The target is ribosome-binding factor A from Chloroflexota, a bacterial protein that helps the small ribosomal subunit mature. The site is a mostly helical surface with a short loop, mixing hydrophobic and charged side chains, and the binder is a nanobody. All structures and binding effects here are computed, not measured.

Target sequence: MQASRRTERVNVLLRQKLSEIIAQEMKDPRLAHIITIVHVGISRDLRHAKVFTSVLGGPEESNAAVETLNAASGFLRRELTTRVSLKTIPFLSFILDNSIEEGTYILRKITEVGSKDSSEDTSDEQ

Starting nanobody: QVQLVESGGGLVQAGGSLRLSCAASGFTSNGQITWWYRQAPGKEREWVAAIFGSGGLTWYADSVKGRFTISRDNAKNTVYLQMNSLKPEDTAVYYCNVLDFRSDGGRDDYWGQGTQVTVSA

The predicted pose of the binder on its target:
């Protein structure tokens, strides 16, 4: 359902600040080019936030990055406390967002026209 | 006590190969990013390669792509840097660095003492 204007403003703020923290605290600003925070979905009680993350690369690279981000979630939450003026700082869960990869995958399938595809293409994003 | 021990450095002729090791012990968490850095005389320290988590995500500085390979043996908690087609400009002290994310929300930054790599013309 539609998020409120308040929760949407919080989502945008969290996306911006988490992107900054990742770029600043992961020791190489080029990691911000590999790991992208696509959007944030905060719960109605503002205690939990799903952080939708896109990772440049294939499934193994994406899983490794998300695994590391979730291991770092406590650190990232602590960094948020010094950078935002929210009454409640949410706990973070990093989730792979593959909408960018879905677009790339679809384009590669189109490019492969002329070869048989065993219909292994399934999309869970819809 | 966390300890990082680099090994595998030495003298090698141009075109040769070396494998560096970074053995880690004493970690209290599972969230880690391991970096290899190097520093040549009179230059600033520069990153070379990185490996995330269980080893699924790796990436490299442009100057070493295609020649160096970073890998991880999770059972031994050891990260390797395989260096092939070595050039005199690869001469440097190579450092292992681990960025470790603790469950209490802290972050620790550990450095090894370095291992010398010398590539003769």

Numbering runs sequentially along each chain, with no antibody scheme. Substitutions are always in the nanobody, and the parent sequence means the best design so far.

The first mutant combines F52N and F101W. In CDR2, F52 rests against target L31, I35 and T68, while F101 in CDR3 covers target M26, A72 and F75. The change is predicted to hurt binding badly. No reliable complex emerges, so there are no new contacts to read, but asparagine may be too polar for its patch, or tryptophan too bulky.

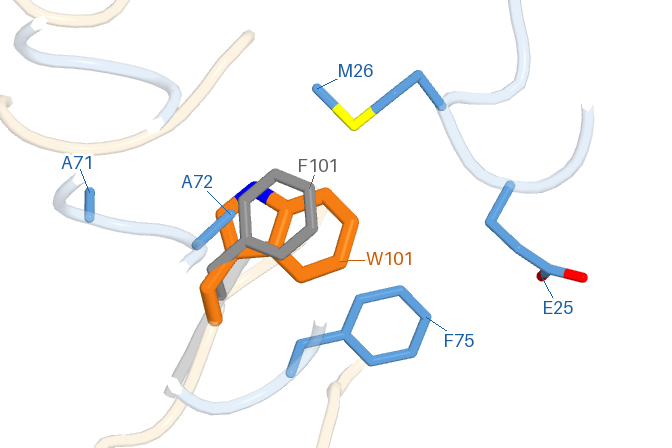
F101W beside target E25, M26, A71, A72 and F75, with the old side chain gray, the new one orange and target residues blue. These views use one predicted model apiece and draw its polar contacts as dashes; the text goes by what most predictions agree on, which may be fewer bonds.

Consider L57M with D109P, where L57 (CDR2) leans on target E61 and D109 (CDR3) forms a salt bridge with target K27. This pair tends to worsen predicted binding sharply, leaving the placement uncertain. Proline removes the charge and constrains the backbone, and either could matter.

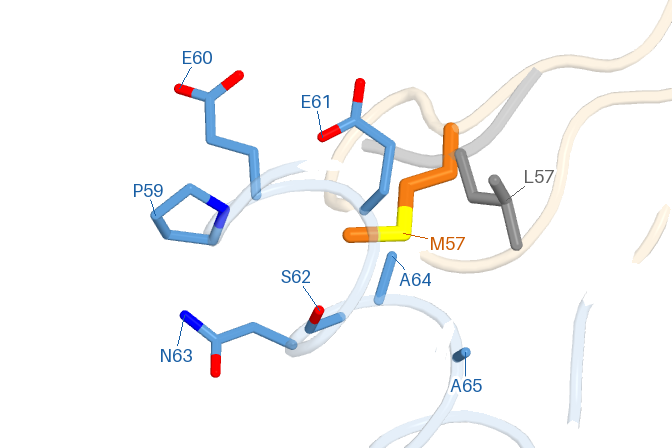
L57M, overlaid on the parent pose, near target E60, E61, A64 and A65.

I33V with G56W shortens a CDR1 side chain touching target T68 and enlarges a CDR2 glycine that skims target E60, E61 and A64. The mutant comes out as strongly affinity-lowering in the model. Its pose is unresolved, perhaps because an indole needs more room than the glycine leaves.

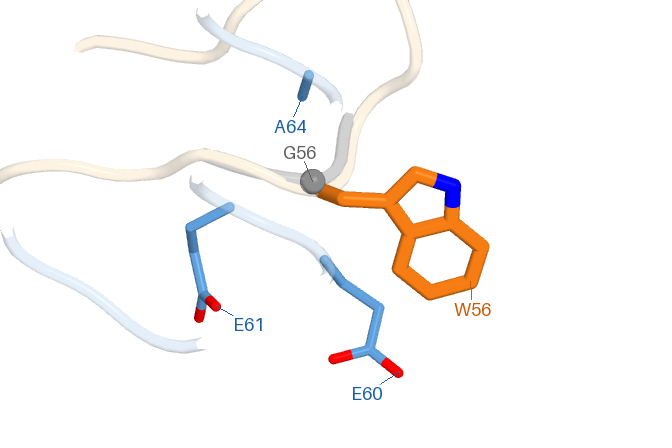
G56W near target E60, E61 and A64.

S54G with F101H alters the CDR2 serine hydrogen-bonded to target E67 and the ring covering target M26, A72 and F75. Compared with the parent sequence, it is predicted to reduce affinity greatly. The docking is unreliable; histidine, smaller and more polar, may cover that patch poorly.

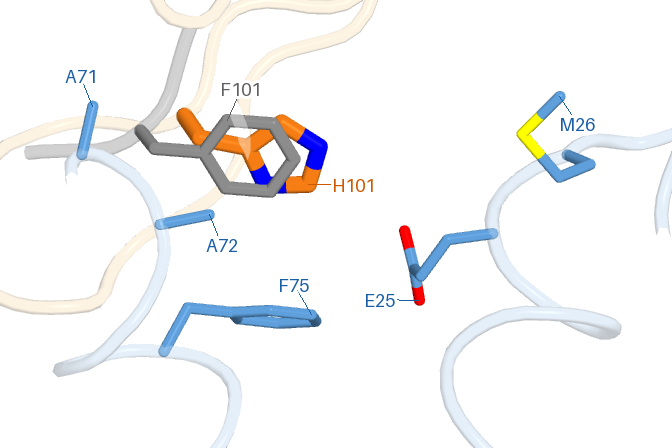
F101H facing target E25, M26, A71, A72 and F75.

Here is the binder carrying F101L and G106S, which replace that same ring and a CDR3 glycine brushing target F75 and R78. It underperforms the parent sequence in modelled binding and has no dependable pose. Leucine stays hydrophobic but may miss the flat aromatic face.

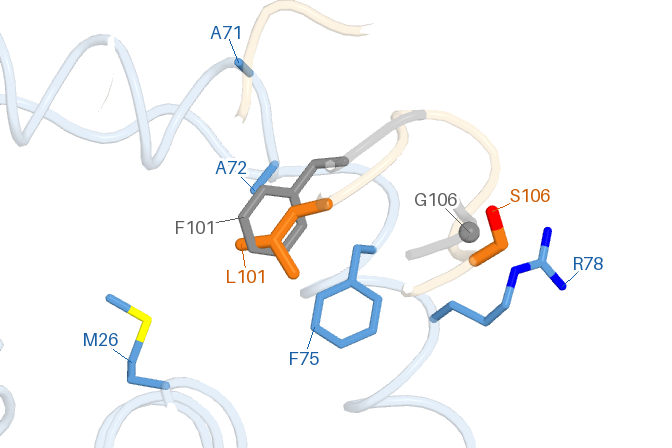
F101L and G106S with target M26, A71, A72, F75 and R78.

F101I with D109Y changes both that ring and the salt-bridge partner of target K27. The change is expected to hurt binding severely. With no trustworthy complex, I can't separate the lost ring from the lost charge.

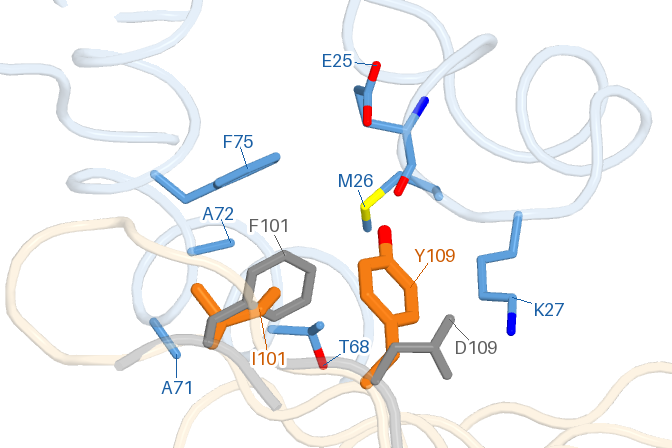
F101I and D109Y, overlaid on the parent pose, near target M26, K27, A72 and F75.

Now take G105A with R107L, both in CDR3. G105 grazes target G74, F75 and R78, while R107 lies against target F75 and holds target E25 through a salt bridge and a backbone hydrogen bond. The pair tends to worsen computed binding. No firm pose results, plausibly because leucine can make neither polar interaction.

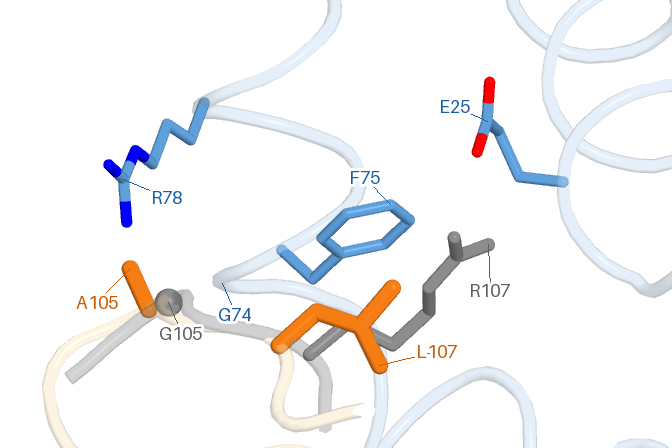
R107L and G105A beside target E25, G74, F75 and R78.

I33F with G105Y puts rings at the contact with target T68 and at the glycine beside target F75. This mutant is predicted to be heavily affinity-lowering. It has no convincing placement, and crowding at either position could be responsible.

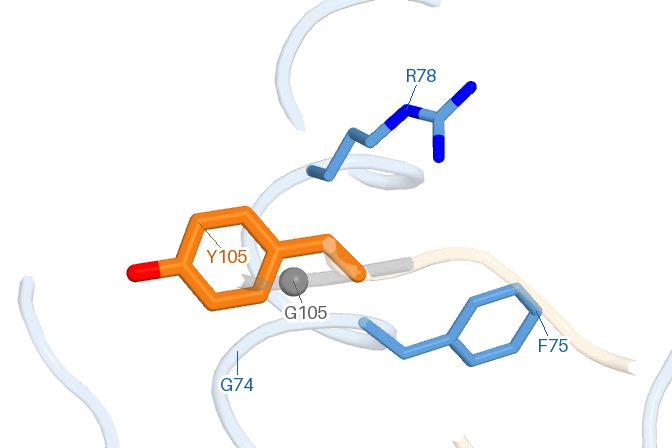
G105Y near target G74, F75 and R78.

G105E with R107V returns to the glycine near target R78 and the arginine paired with target E25. Against the parent sequence, it is predicted to reduce affinity sharply. The complex is uncertain, and any attraction between glutamate and target R78 apparently cannot offset losing the glycine and the positive charge.

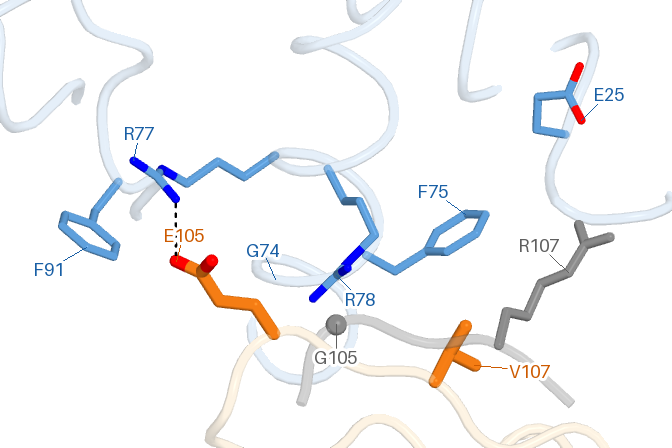
G105E and R107V with target E25, G74, F75 and R78.

With G105M and G106A, the binder gains side chains at two glycines that only lightly touch target F75 and R78. It falls far short of the parent sequence in predicted binding, without a settled pose. Such light contacts explain little, though the loop may need glycine's backbone freedom at one of these positions.

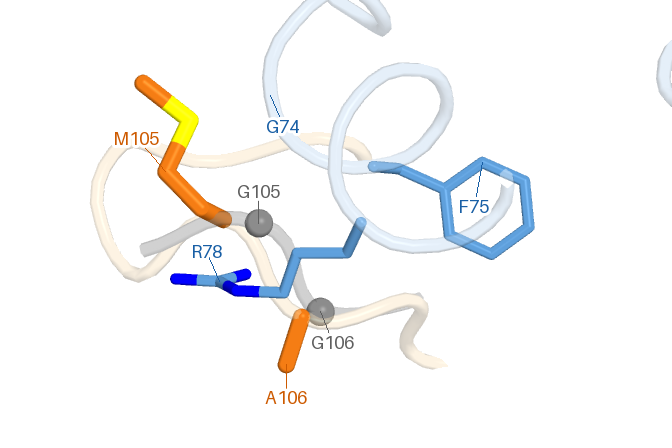
G105M and G106A beside target G74, F75 and R78.

R107E with D109E changes the partners of target E25 and K27, respectively. In the model, this hurts binding badly and yields no credible complex. Position 107 would now repel target E25, a likelier problem than the longer acid at 109, though neither is tested alone.

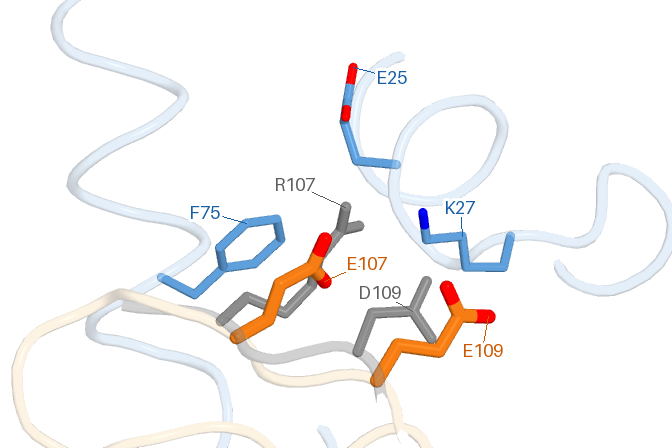
R107E and D109E with target E25, K27 and F75.

Consider W59L with G106A. W59 in CDR2 lies across target L31 and I34, and G106 brushes target F75 and R78. The pair tends to improve predicted binding and becomes the parent sequence. L59 keeps the contact with target I34, A106 touches as lightly as glycine did, and binder S54 loses its hydrogen bond to target E67. The contacts don't explain the gain, although a smaller hydrophobe may let the surfaces settle better. Since A106 is tolerated here, G105M looks the likelier culprit in their earlier pairing.

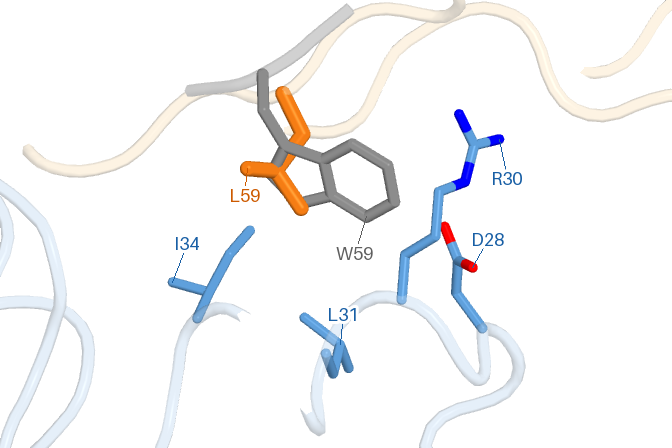
W59L near target D28, R30, L31 and I34.

Next come L99S and F101Y in CDR3. L99 contacts target M26 and K27, and F101 now covers target M26, A71, A72 and F75. The mutant is computed to be strongly affinity-enhancing, so both substitutions carry forward. Y101 stays against target A72 and F75 and adds a hydrogen bond to target E25, while S99 only grazes target K27.

The neighbors shift too. Binder W35 gives up target D28 and gains target M26 and L31, framework W47 moves from target R30 to L31, and binder F52 leaves target L31. I suspect tyrosine suits this spot by keeping the phenyl ring while reaching an acid, and serine may make room for repacking, but the credit belongs to the pair.

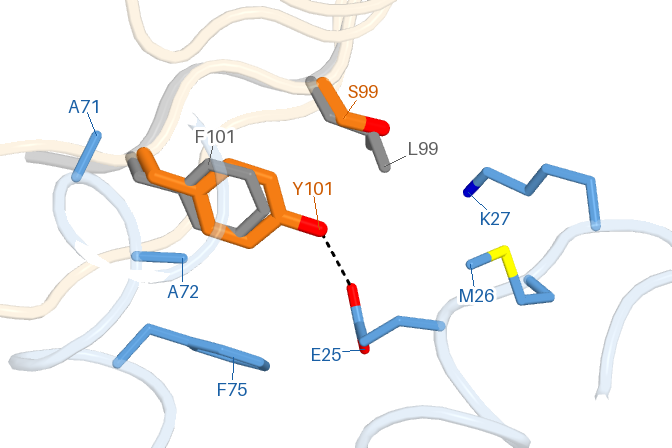
F101Y and L99S with target E25, M26, K27, A72 and F75.

S54I with R107K replaces a serine now only just reaching target E67 and the arginine that bridges to target E25, touches target F75 and sits near the like charge of target K27. It is predicted to enhance affinity and becomes the new parent sequence. I54 makes no lasting target contact. K107 keeps the arginine's interactions, including the nearby like charge, and also nestles against target E25. That fits a need for a long, positive side chain here, though either substitution could supply the gain.

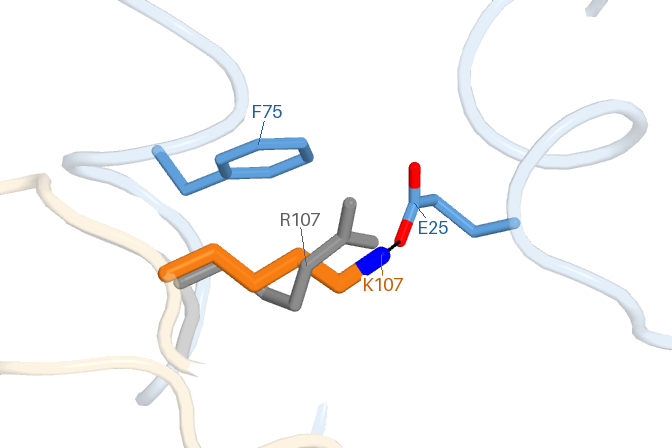
R107K beside target E25 and F75.

Here the binder carries F52Y and S99R, where F52 now rests on target M26 and T68 and S99 skims target K27. It greatly underperforms the parent sequence in the prediction, with no reliable docking. Arginine could crowd or repel target K27, and the added hydroxyl may fit poorly in a largely nonpolar contact.

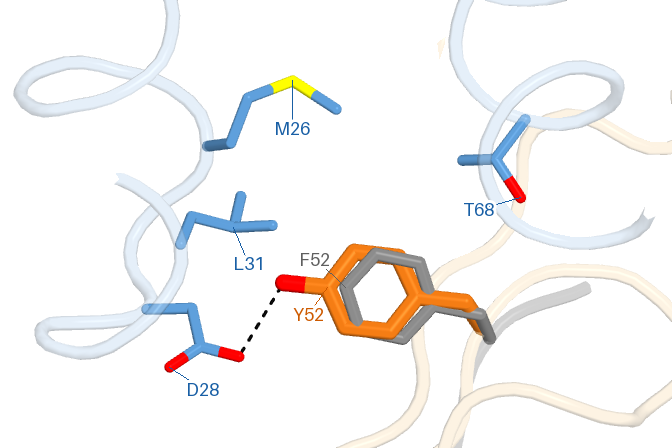
F52Y near target M26, D28, L31 and T68.

L59I with G105E changes the leucine now contacting target L31 and the glycine skimming target G74, F75 and R78. The change is predicted to hurt binding severely, leaving the pose in doubt. Isoleucine's branching may matter, but G105E has now featured in two losses.

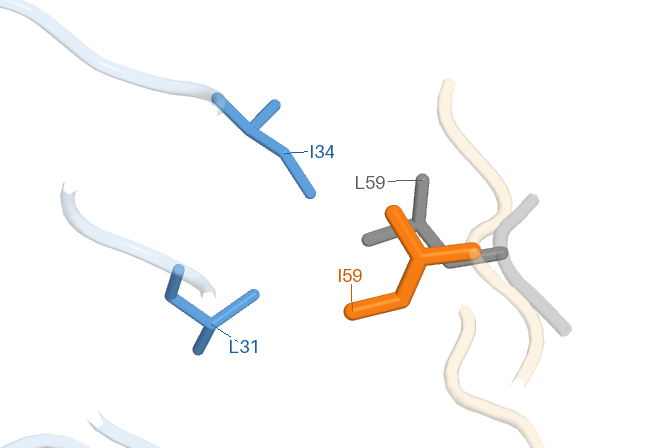
L59I beside target L31 and I34.

Take G53F with G105I, which replaces a CDR2 glycine grazing target T68 and the CDR3 glycine by target F75. This pair tends to worsen modelled binding greatly. No dependable complex forms, perhaps because neither loop can accommodate the bulk.

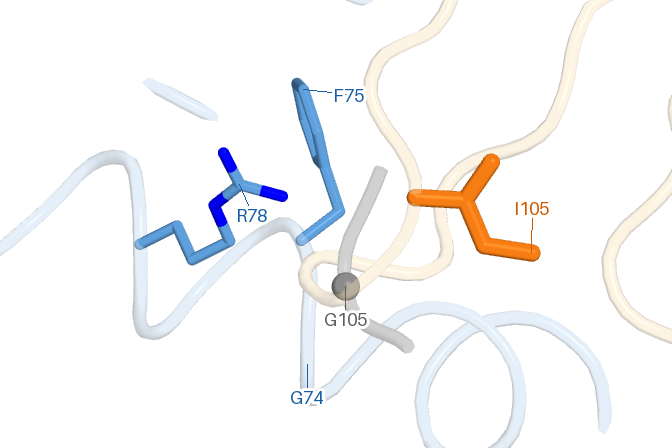
G105I, overlaid on the parent pose, near target G74, F75 and R78.

G53D with L57F alters that glycine by target T68 and the leucine resting on target E61 and A65. The mutant is predicted to be strongly affinity-lowering, with an uncertain placement. Position 53 may have little tolerance for a side chain, or the ring at 57 may crowd the target helix.

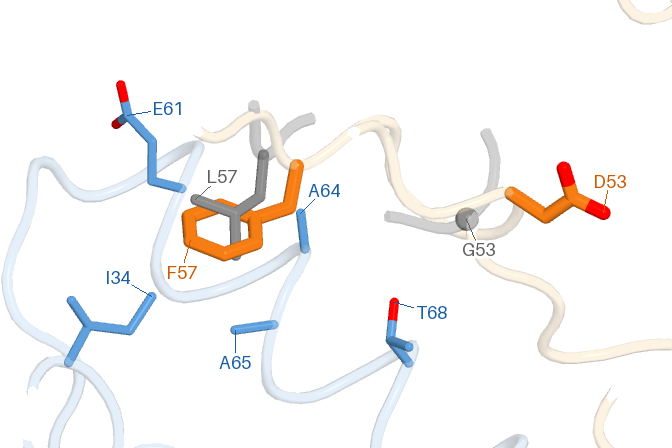
L57F and G53D near target I34, E61, A64, A65 and T68.

The best design overall carries S54I, W59L, L99S, F101Y, G106A and R107K. It has a confidently modelled interface and is predicted to bind far better than the starting nanobody.

Final nanobody: QVQLVESGGGLVQAGGSLRLSCAASGFTSNGQITWWYRQAPGKEREWVAAIFGIGGLTLYADSVKGRFTISRDNAKNTVYLQMNSLKPEDTAVYYCNVSDYRSDGAKDDYWGQGTQVTVSA

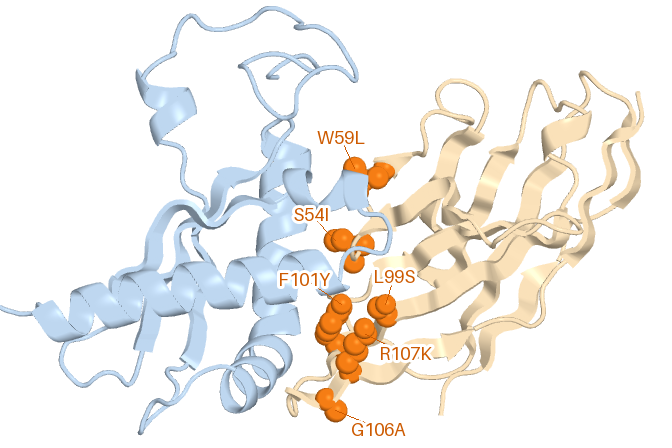
The final complex, with the target pale blue, the binder pale orange and the substituted side chains as orange spheres.

For this target, the predictions favor a hydrophobic center with matched polar groups beside it. Binder W35, W47, F52 and L59 together cover target M26 and L31, I33 and F52 meet target T68, and L57 meets target E61 and A65. In CDR3, they favor tyrosine at 101 to cover target A72 and F75 and reach E25, a long positive side chain at 107 for target E25, and aspartate at 109 for target K27, which binder W35 and Y37 also contact. A small residue works at 99, alanine is tolerated at 106, and the hydrogen bond from 54 appears dispensable.

The predictions argue against replacing the glycines at 53, 56 and especially 105, losing the six-membered ring at 101, removing or reversing the charge at 107, and adding polarity at 52 or a positive charge at 99. Since every mutant pairs two substitutions, these preferences are inferences, best supported where the pattern repeats.